Recognition of Helicobacter esterase YqiA by a minibinder

This site on the Helicobacter esterase YqiA poses a problem of mixed chemistry. Its helices present aromatic and aliphatic side chains, while an adjoining loop places nonpolar side chains among exposed backbone amides and carbonyls. A binder has to cover the greasy surface without leaving those polar groups short of hydrogen-bond partners.

The target sequence, which may be a single domain of the enzyme: MQYFYSHGFHSSRDSQAYKRLCCGLDIEPQQLVYDNGADFYTNLYSCKSQLQNCIESNMPFGFIGNSLGAFYLWQLTLFAPTLSIPTPHTLILFNPVLEPLVQLKKYINQPQINTTTHQSFTFSYDSWVSYAHSLRMPLAKQIQCIVCLSLDDELIDVQVSKAYWQHYARIVMIEGGHIITDFSPFKQTLAPFL

The starting minibinder, 86 residues long: LRLIEIELSDGNGQTAIVTFVATPDQKQLLRDIDKAVKDFRKEVKKLVKAGDKKKAAQALQDVVQQIAKLPMDNTPVKGKEDDKKN

Folding the sequences together gives this model.
Amino acid sequence: MQYFYSHGFHSSRDSQAYKRLCCGLDIEPQQLVYDNGADFYTNLYSCKSQLQNCIESNMPFGFIGNSLGAFYLWQLTLFAPTLSIPTPHTLILFNPVLEPLVQLKKYINQPQINTTTHQSFTFSYDSWVSYAHSLRMPLAKQIQCIVCLSLDDELIDVQVSKAYWQHYARIVMIEGGHIITDFSPFKQTLAPFL
Amino acid sequence: LRLIEIELSDGNGQTAIVTFVATPDQKQLLRDIDKAVKDFRKEVKKLVKAGDKKKAAQALQDVVQQIAKLPMDNTPVKGKEDDKKN
Repeated sequence: MQYFYSHGFHSSRDSQAYKRLCCGLDIEPQQLVYDNGADFYTNLYSCKSQLQNCIESNMPFGFIGNSLGAFYLWQLTLFAPTLSIPTPHTLILFNPVLEPLVQLKKYINQPQINTTTHQSFTFSYDSWVSYAHSLRMPLAKQIQCIVCLSLDDELIDVQVSKAYWQHYARIVMIEGGHIITDFSPFKQTLAPFL
Repeated sequence: LRLIEIELSDGNGQTAIVTFVATPDQKQLLRDIDKAVKDFRKEVKKLVKAGDKKKAAQALQDVVQQIAKLPMDNTPVKGKEDDKKN
């Protein structure tokens, strides 16, 4: 099955997380790349366009991502009818951002560093407030959703995430923090869906 | 800017929360959203009375998509095909 990956807030194409995921899971998903400092709709449309250019007609596909990348893959799934794109068969999310207005608030108008490109960027108030347009609704029942949550996630409250995702996804709890340093422990669990 | 939050239910335990921002001069956008919510709630009452849980759940999905589209269509963004033709 074809898979699409999206990167976290402080990274870009070919991030360290992407490389660890590819190595640990023995996969090479195509990448949907968004602008870390842009507003929600700009990034949503950019990811839609990239998906449409790469997707195989009438073939099932999946989404796999981490942090804010996982959030955008989740939002693409929820917005799919409005965006006139197909829905994924499978959604695999690692430590997904759930409440971007809460979880990104500390970055407003503060210089940030992209850890992949080493370039600085700014996350404006207007970009931050635009995340109010994101959706929170039940996933369609046919979508297979797996959410991996780190017990000691220092950025995203794991209890809030578990309380939400337990209704819509298979939950996999892992030791460690927000950054996953080794994906190989998930290979056996995720193999039936990859 | 005003942050607006709308909670919607299929009457059978499924809920959705739609949030968006609007300016005070976007009165037509707010009226269109209000109409969509009112029409949805009337339809769900009929579907719940008929015992049609699957159609009520689908109506929730449909109204959320309808409401999500309205602010999206009224916000200038790069990459929208229709904007490039004007």

Every structure here is predicted, and every effect on binding comes from a model's assessment of the interface rather than from measurement.

At the start, the binder's second strand runs along the target loop. Binder Ile17 pairs backbone to backbone with target Arg136, and binder Thr19 hydrogen-bonds to the main chain of target Ala132. The binder's second helix reaches from target Met137 across Phe79 and Thr82 to Tyr41 and Tyr45, where the following binder loop also rests. In each round, a script makes a swap in the running best.

1. The swap p.Gln61Tyr, in the binder's second helix, ranks about level with the starting design. Glutamine lies against target Met137, and tyrosine keeps that contact while extending to Pro81. Aromatic rings often sit well on proline, but the added contact brings no clear predicted gain, and Gln61 stays.

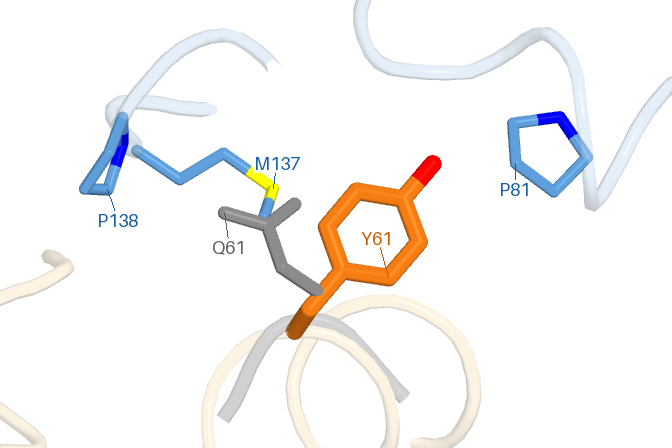
The swap p.Gln61Tyr, with the old side chain in gray, the new one in orange, and target Pro81, Met137 and Pro138 in blue. In every panel, a dashed line is a polar contact in that particular model; the text goes by what most predictions agree on, which may be fewer bonds.

2. In the second strand, p.Thr15Val leaves the ranking essentially unchanged. Threonine only grazes target Pro138, and valine grazes both Pro138 and Tyr168. Exchanging a hydroxyl for a methyl probably buries too little surface here to matter, and the swap is dropped.

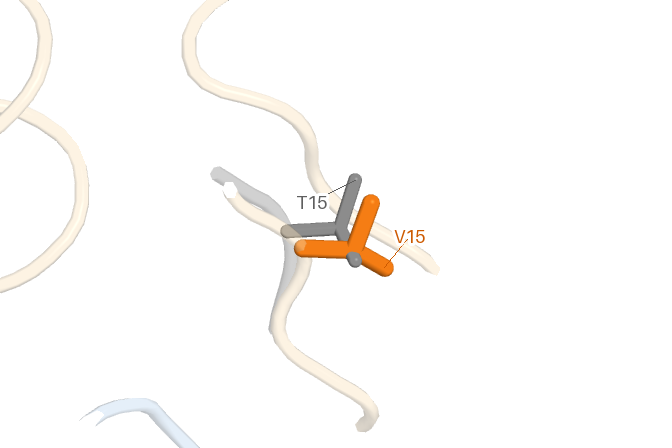
The swap p.Thr15Val, with no target residue near enough to be drawn.

3. The calculation is indifferent to p.Lys78Arg, in the loop after the second helix. Both residues are positively charged, and each merely brushes target Thr42. The guanidinium group finds no new partner, and the starting design remains the running best.

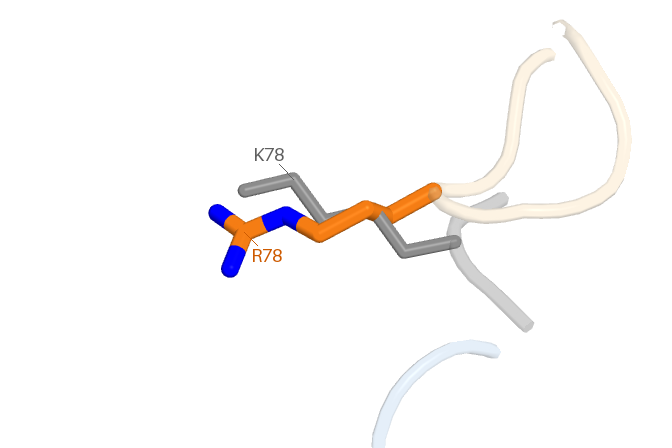
The swap p.Lys78Arg, with no target residue within drawing distance.

4. With p.Lys69Gly in the second helix, the design ranks worse. Lysine rests against target Thr82, whereas glycine hardly reaches it. Lost packing may be responsible, as may the flexibility that makes glycine a poor helix former. Lys69 is retained.

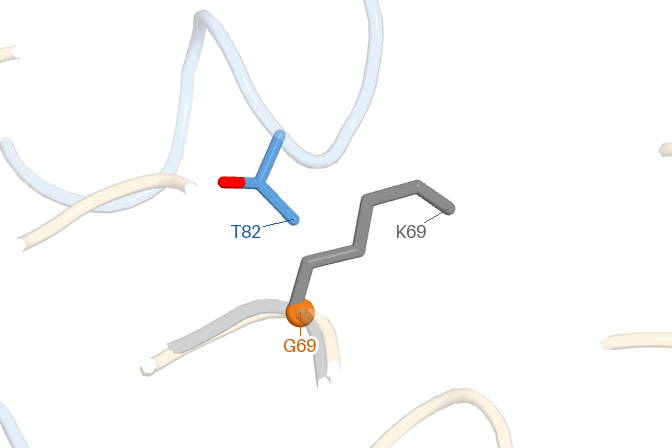
The swap p.Lys69Gly beside target Thr82.

5. The swap p.Met72Arg, farther along that helix, is strongly disfavored by the calculation. Methionine nestles among target Tyr41, Tyr45, Phe79, Thr82 and Leu83, and its backbone hydrogen-bonds to Tyr41. With arginine, the model cannot place the binder reliably, so no new contacts can be described. The likely cause is the cost of forcing a charge into a largely nonpolar pocket. Methionine stays.

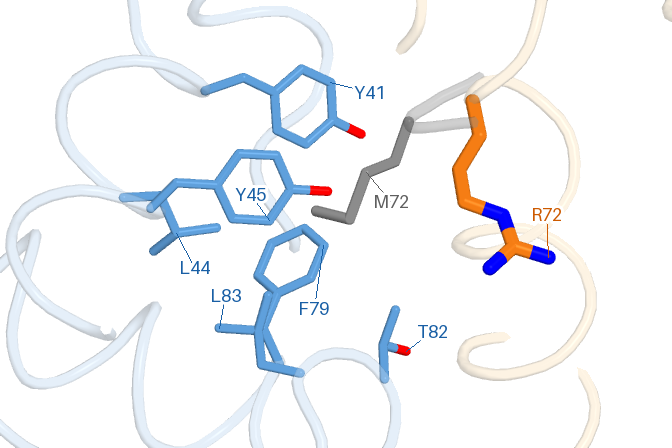
The swap p.Met72Arg among target Tyr41, Leu44, Tyr45, Phe79, Thr82 and Leu83.

6. Also in the second helix, p.Gln65Met makes no appreciable difference to the ranking. Glutamine hydrogen-bonds to the backbone of target Leu78 and Thr82, has further hydrogen bonding with Thr82, and leans on Pro81. Methionine gives up the polar links and lies against Pro81 and Met137. Nonpolar packing seems to offset the loss, but the swap is not kept.

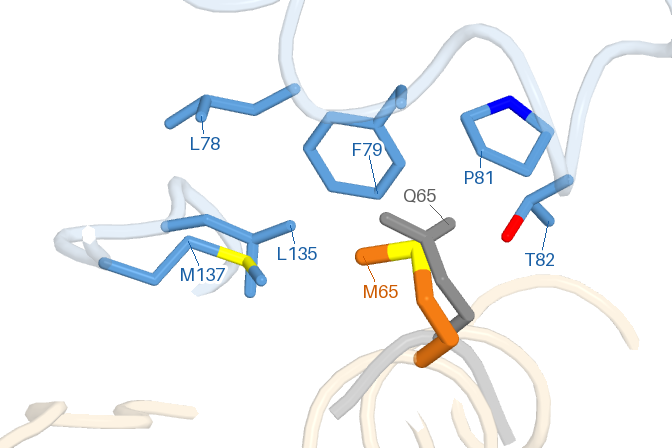
The swap p.Gln65Met with target Leu78, Phe79, Pro81, Thr82, Leu135 and Met137.

7. At the same position, p.Gln65His ranks better and gives a new running best. Histidine preserves the hydrogen bond to the target's Leu78 backbone and the contact with Pro81, while shedding glutamine's bonds to Thr82. The contacts alone do not explain the gain. Possibly the imidazole ring combines a packing surface, such as methionine offers, with a hydrogen-bond donor held more rigidly than glutamine's.

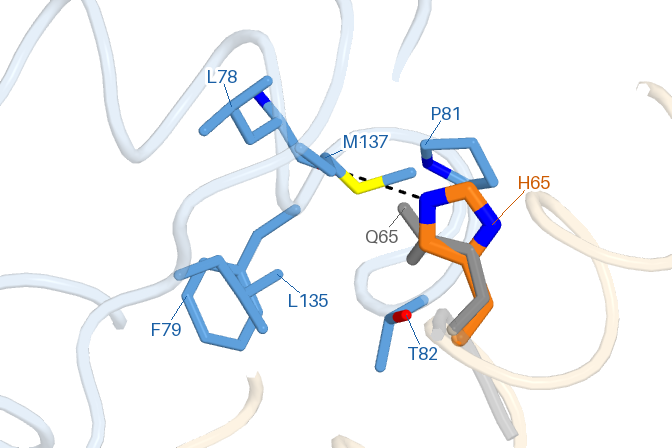
The swap p.Gln65His with target Leu78, Phe79, Pro81, Thr82, Leu135 and Met137.

8. The swap p.Pro71Lys, late in the second helix, is favored by the calculation and is carried forward with His65. Proline only skims target Tyr41 and His133, whereas lysine hydrogen-bonds to the His133 backbone. Elsewhere, binder Ile17 settles against target Arg136, and the backbone of binder Lys78 bonds to target Thr42. Binder Val18 and Lys69 lose their packing with target Leu135 and Thr82, respectively, and binder Met72 loses its backbone bond to target Tyr41. Removing proline may let the helix reseat, so the gain need not come from the new His133 bond alone.

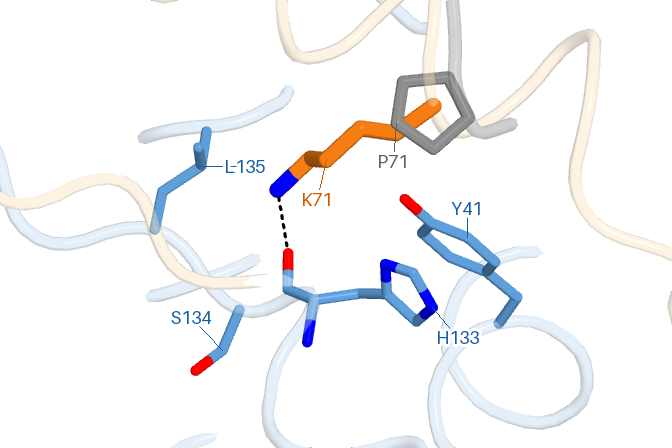
The swap p.Pro71Lys near target Tyr41, His133, Ser134 and Leu135.

9. Introducing p.Leu60Phe into the second helix yields a design that ranks worse, and it is set aside. Leucine has no consistent contact with the target, while phenylalanine reaches Pro138. However, binder Gln61 loses a hydrogen bond to the backbone of that proline, and binder Ile17 loses its packing with target Arg136. The bulkier ring may push its neighbors out of place.

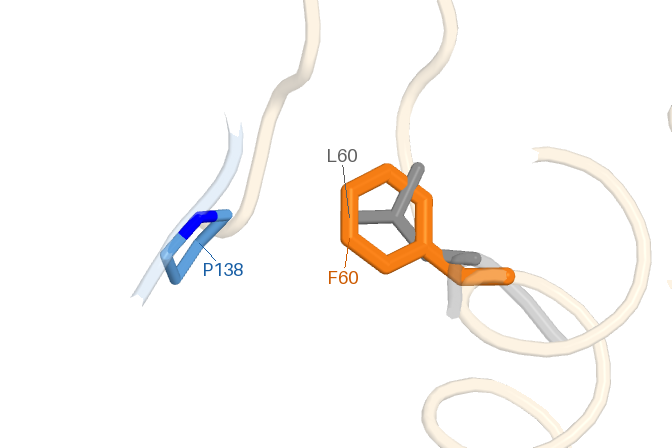
The swap p.Leu60Phe beside target Pro138.

10. A smaller residue at that position, p.Leu60Ala, is also disfavored. Like leucine, alanine makes no lasting target contact. Binder His65 trades its bond to the target's Leu78 backbone for one to Thr82, and binder Ile17 and Ala68 lose their packing with target Arg136 and Leu135, respectively. Since larger and smaller replacements both fare worse, Leu60 probably supports the binder's own shape. It is retained.

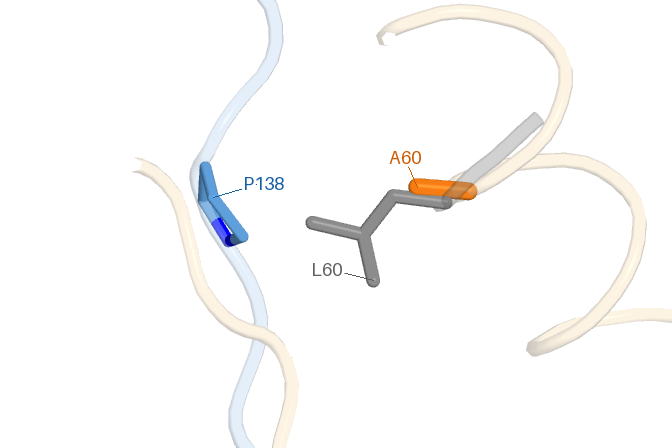
The swap p.Leu60Ala beside target Pro138.

11. At the amino terminus, p.Leu1Met ranks about the same as the running best. Leucine lightly touches target Tyr125 and Val129, and methionine only Val129. Binder Val21 loses its packing with target His133, and binder Lys78 its backbone bond to target Thr42, at no evident cost. The swap is not adopted.

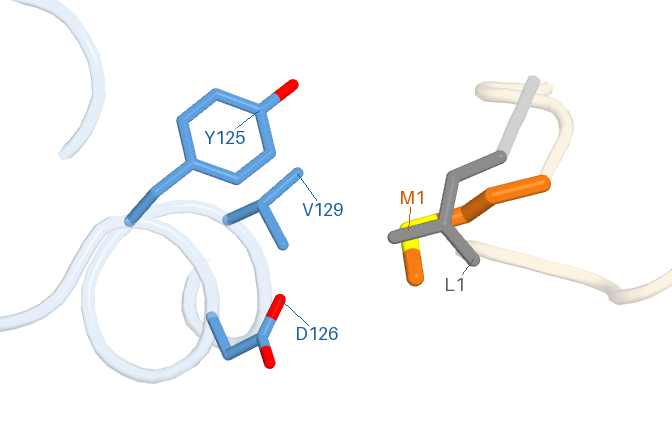
The swap p.Leu1Met near target Tyr125, Asp126 and Val129.

12. Back in the second helix, p.Lys71Asn ranks better, and asparagine enters the running best. Lysine's hydrogen bond to the target's His133 backbone gives way to packing against that histidine, and binder Ile17 loses its packing with target Arg136. The lysine bond is therefore dispensable. Both successors to proline restore a backbone amide hydrogen and engage His133. The short, neutral asparagine may cost less to immobilize and desolvate, although the contacts do not establish this.

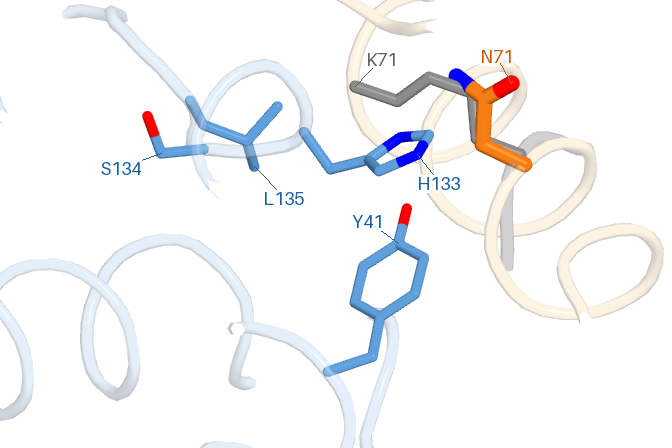
The swap p.Lys71Asn near target Tyr41, His133, Ser134 and Leu135.

13. Repeated on the present running best, p.Thr15Val again leaves the ranking about where it is. Threonine makes glancing contact with target Met137 and Pro138, to which valine adds an equally faint touch on Tyr168. This strand position still appears peripheral, and threonine remains.

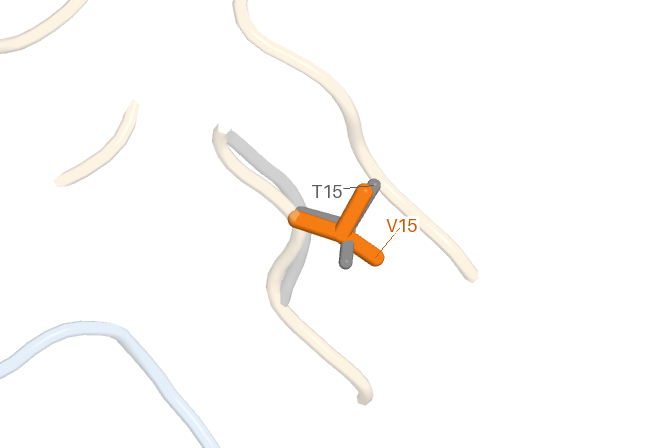
The swap p.Thr15Val, with no target residue close enough to appear.

14. The swap p.Phe20Arg, in the second strand, is neither favored nor disfavored. Phenylalanine by now scarcely meets target Ala132 and His133, and arginine has no persistent target contact. Binder Leu1 gains packing with target Val129, as do binder Leu3 and Thr19 with target Ala132. The charge is probably tolerated because it can stay outside the interface. The running best is unchanged.

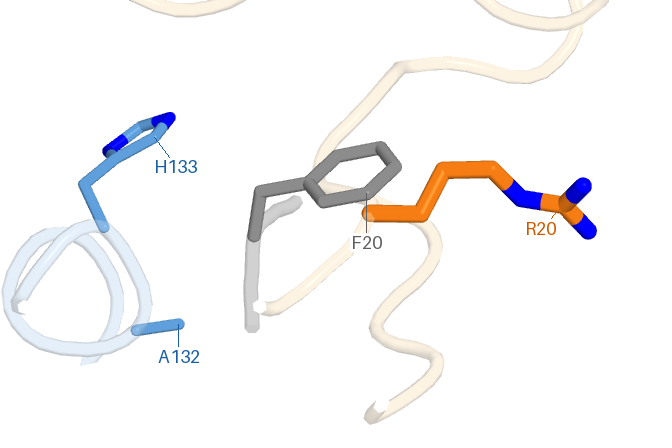
The swap p.Phe20Arg near target Ala132 and His133.

15. With p.Val64Ala in the second helix, the design ranks on a par with the running best. Valine spans target Leu135 and Met137, whereas alanine reaches only Met137. Binder Ile17 regains its packing with target Arg136, which may compensate for the smaller side chain. Valine is kept.

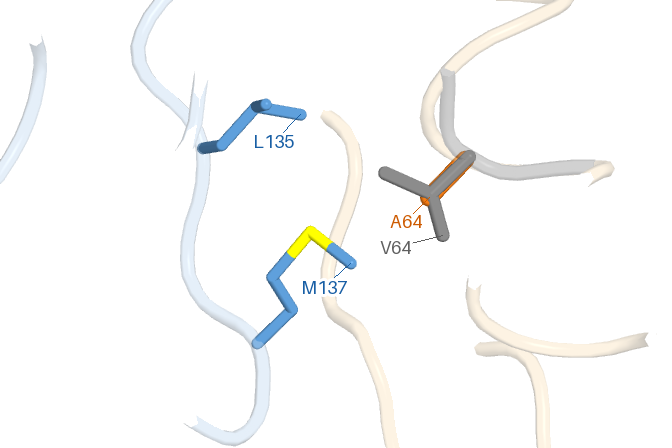
The swap p.Val64Ala beside target Leu135 and Met137.

The best design overall comes from round 12 and differs from the start by p.Gln65His/p.Pro71Asn. It ranks far better than the starting design, and its interface is predicted with confidence.

The final sequence: LRLIEIELSDGNGQTAIVTFVATPDQKQLLRDIDKAVKDFRKEVKKLVKAGDKKKAAQALQDVVHQIAKLNMDNTPVKGKEDDKKN

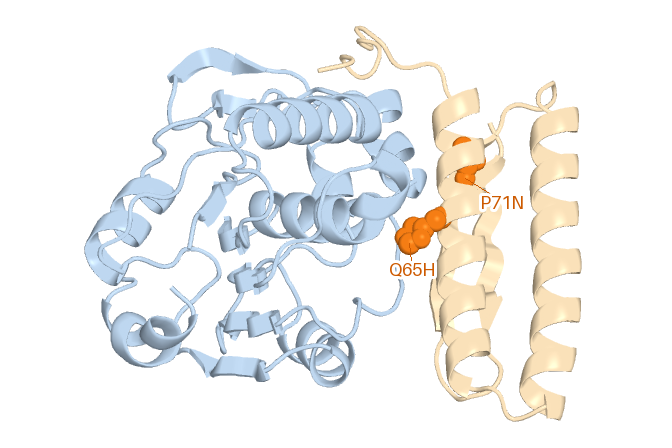
The whole final complex, with the target in pale blue, the binder in pale orange, and the side chains that differ from the start as orange spheres.

For this target, the predictions favor a strand that satisfies exposed backbone, next to a helix that covers nonpolar surface. On the strand, binder Ile17 and Thr19 hydrogen-bond to the main chain of target Arg136 and Ala132. Small binder residues fill in nearby, Ala16 against target Met137 and Ala68 against target Phe79 and Leu135, although no swap tests any of these positions.

On the binder's helix, the calculation prefers a flexible, nonpolar methionine at position 72, lodged among target Tyr41, Tyr45, Phe79 and Leu83. At position 65 it favors histidine, which can both bond to the target's Leu78 backbone and lie against Pro81 and Met137. At position 71 it favors a compact, neutral asparagine against target His133 over lysine, and lysine over proline.

The predictions argue most strongly against arginine at binder position 72, and also against glycine at 69 and against either phenylalanine or alanine in place of Leu60. They show little response to the swaps tried at the peripheral positions 1, 15, 20 and 78, to a larger side chain at 61, or to a smaller one at 64.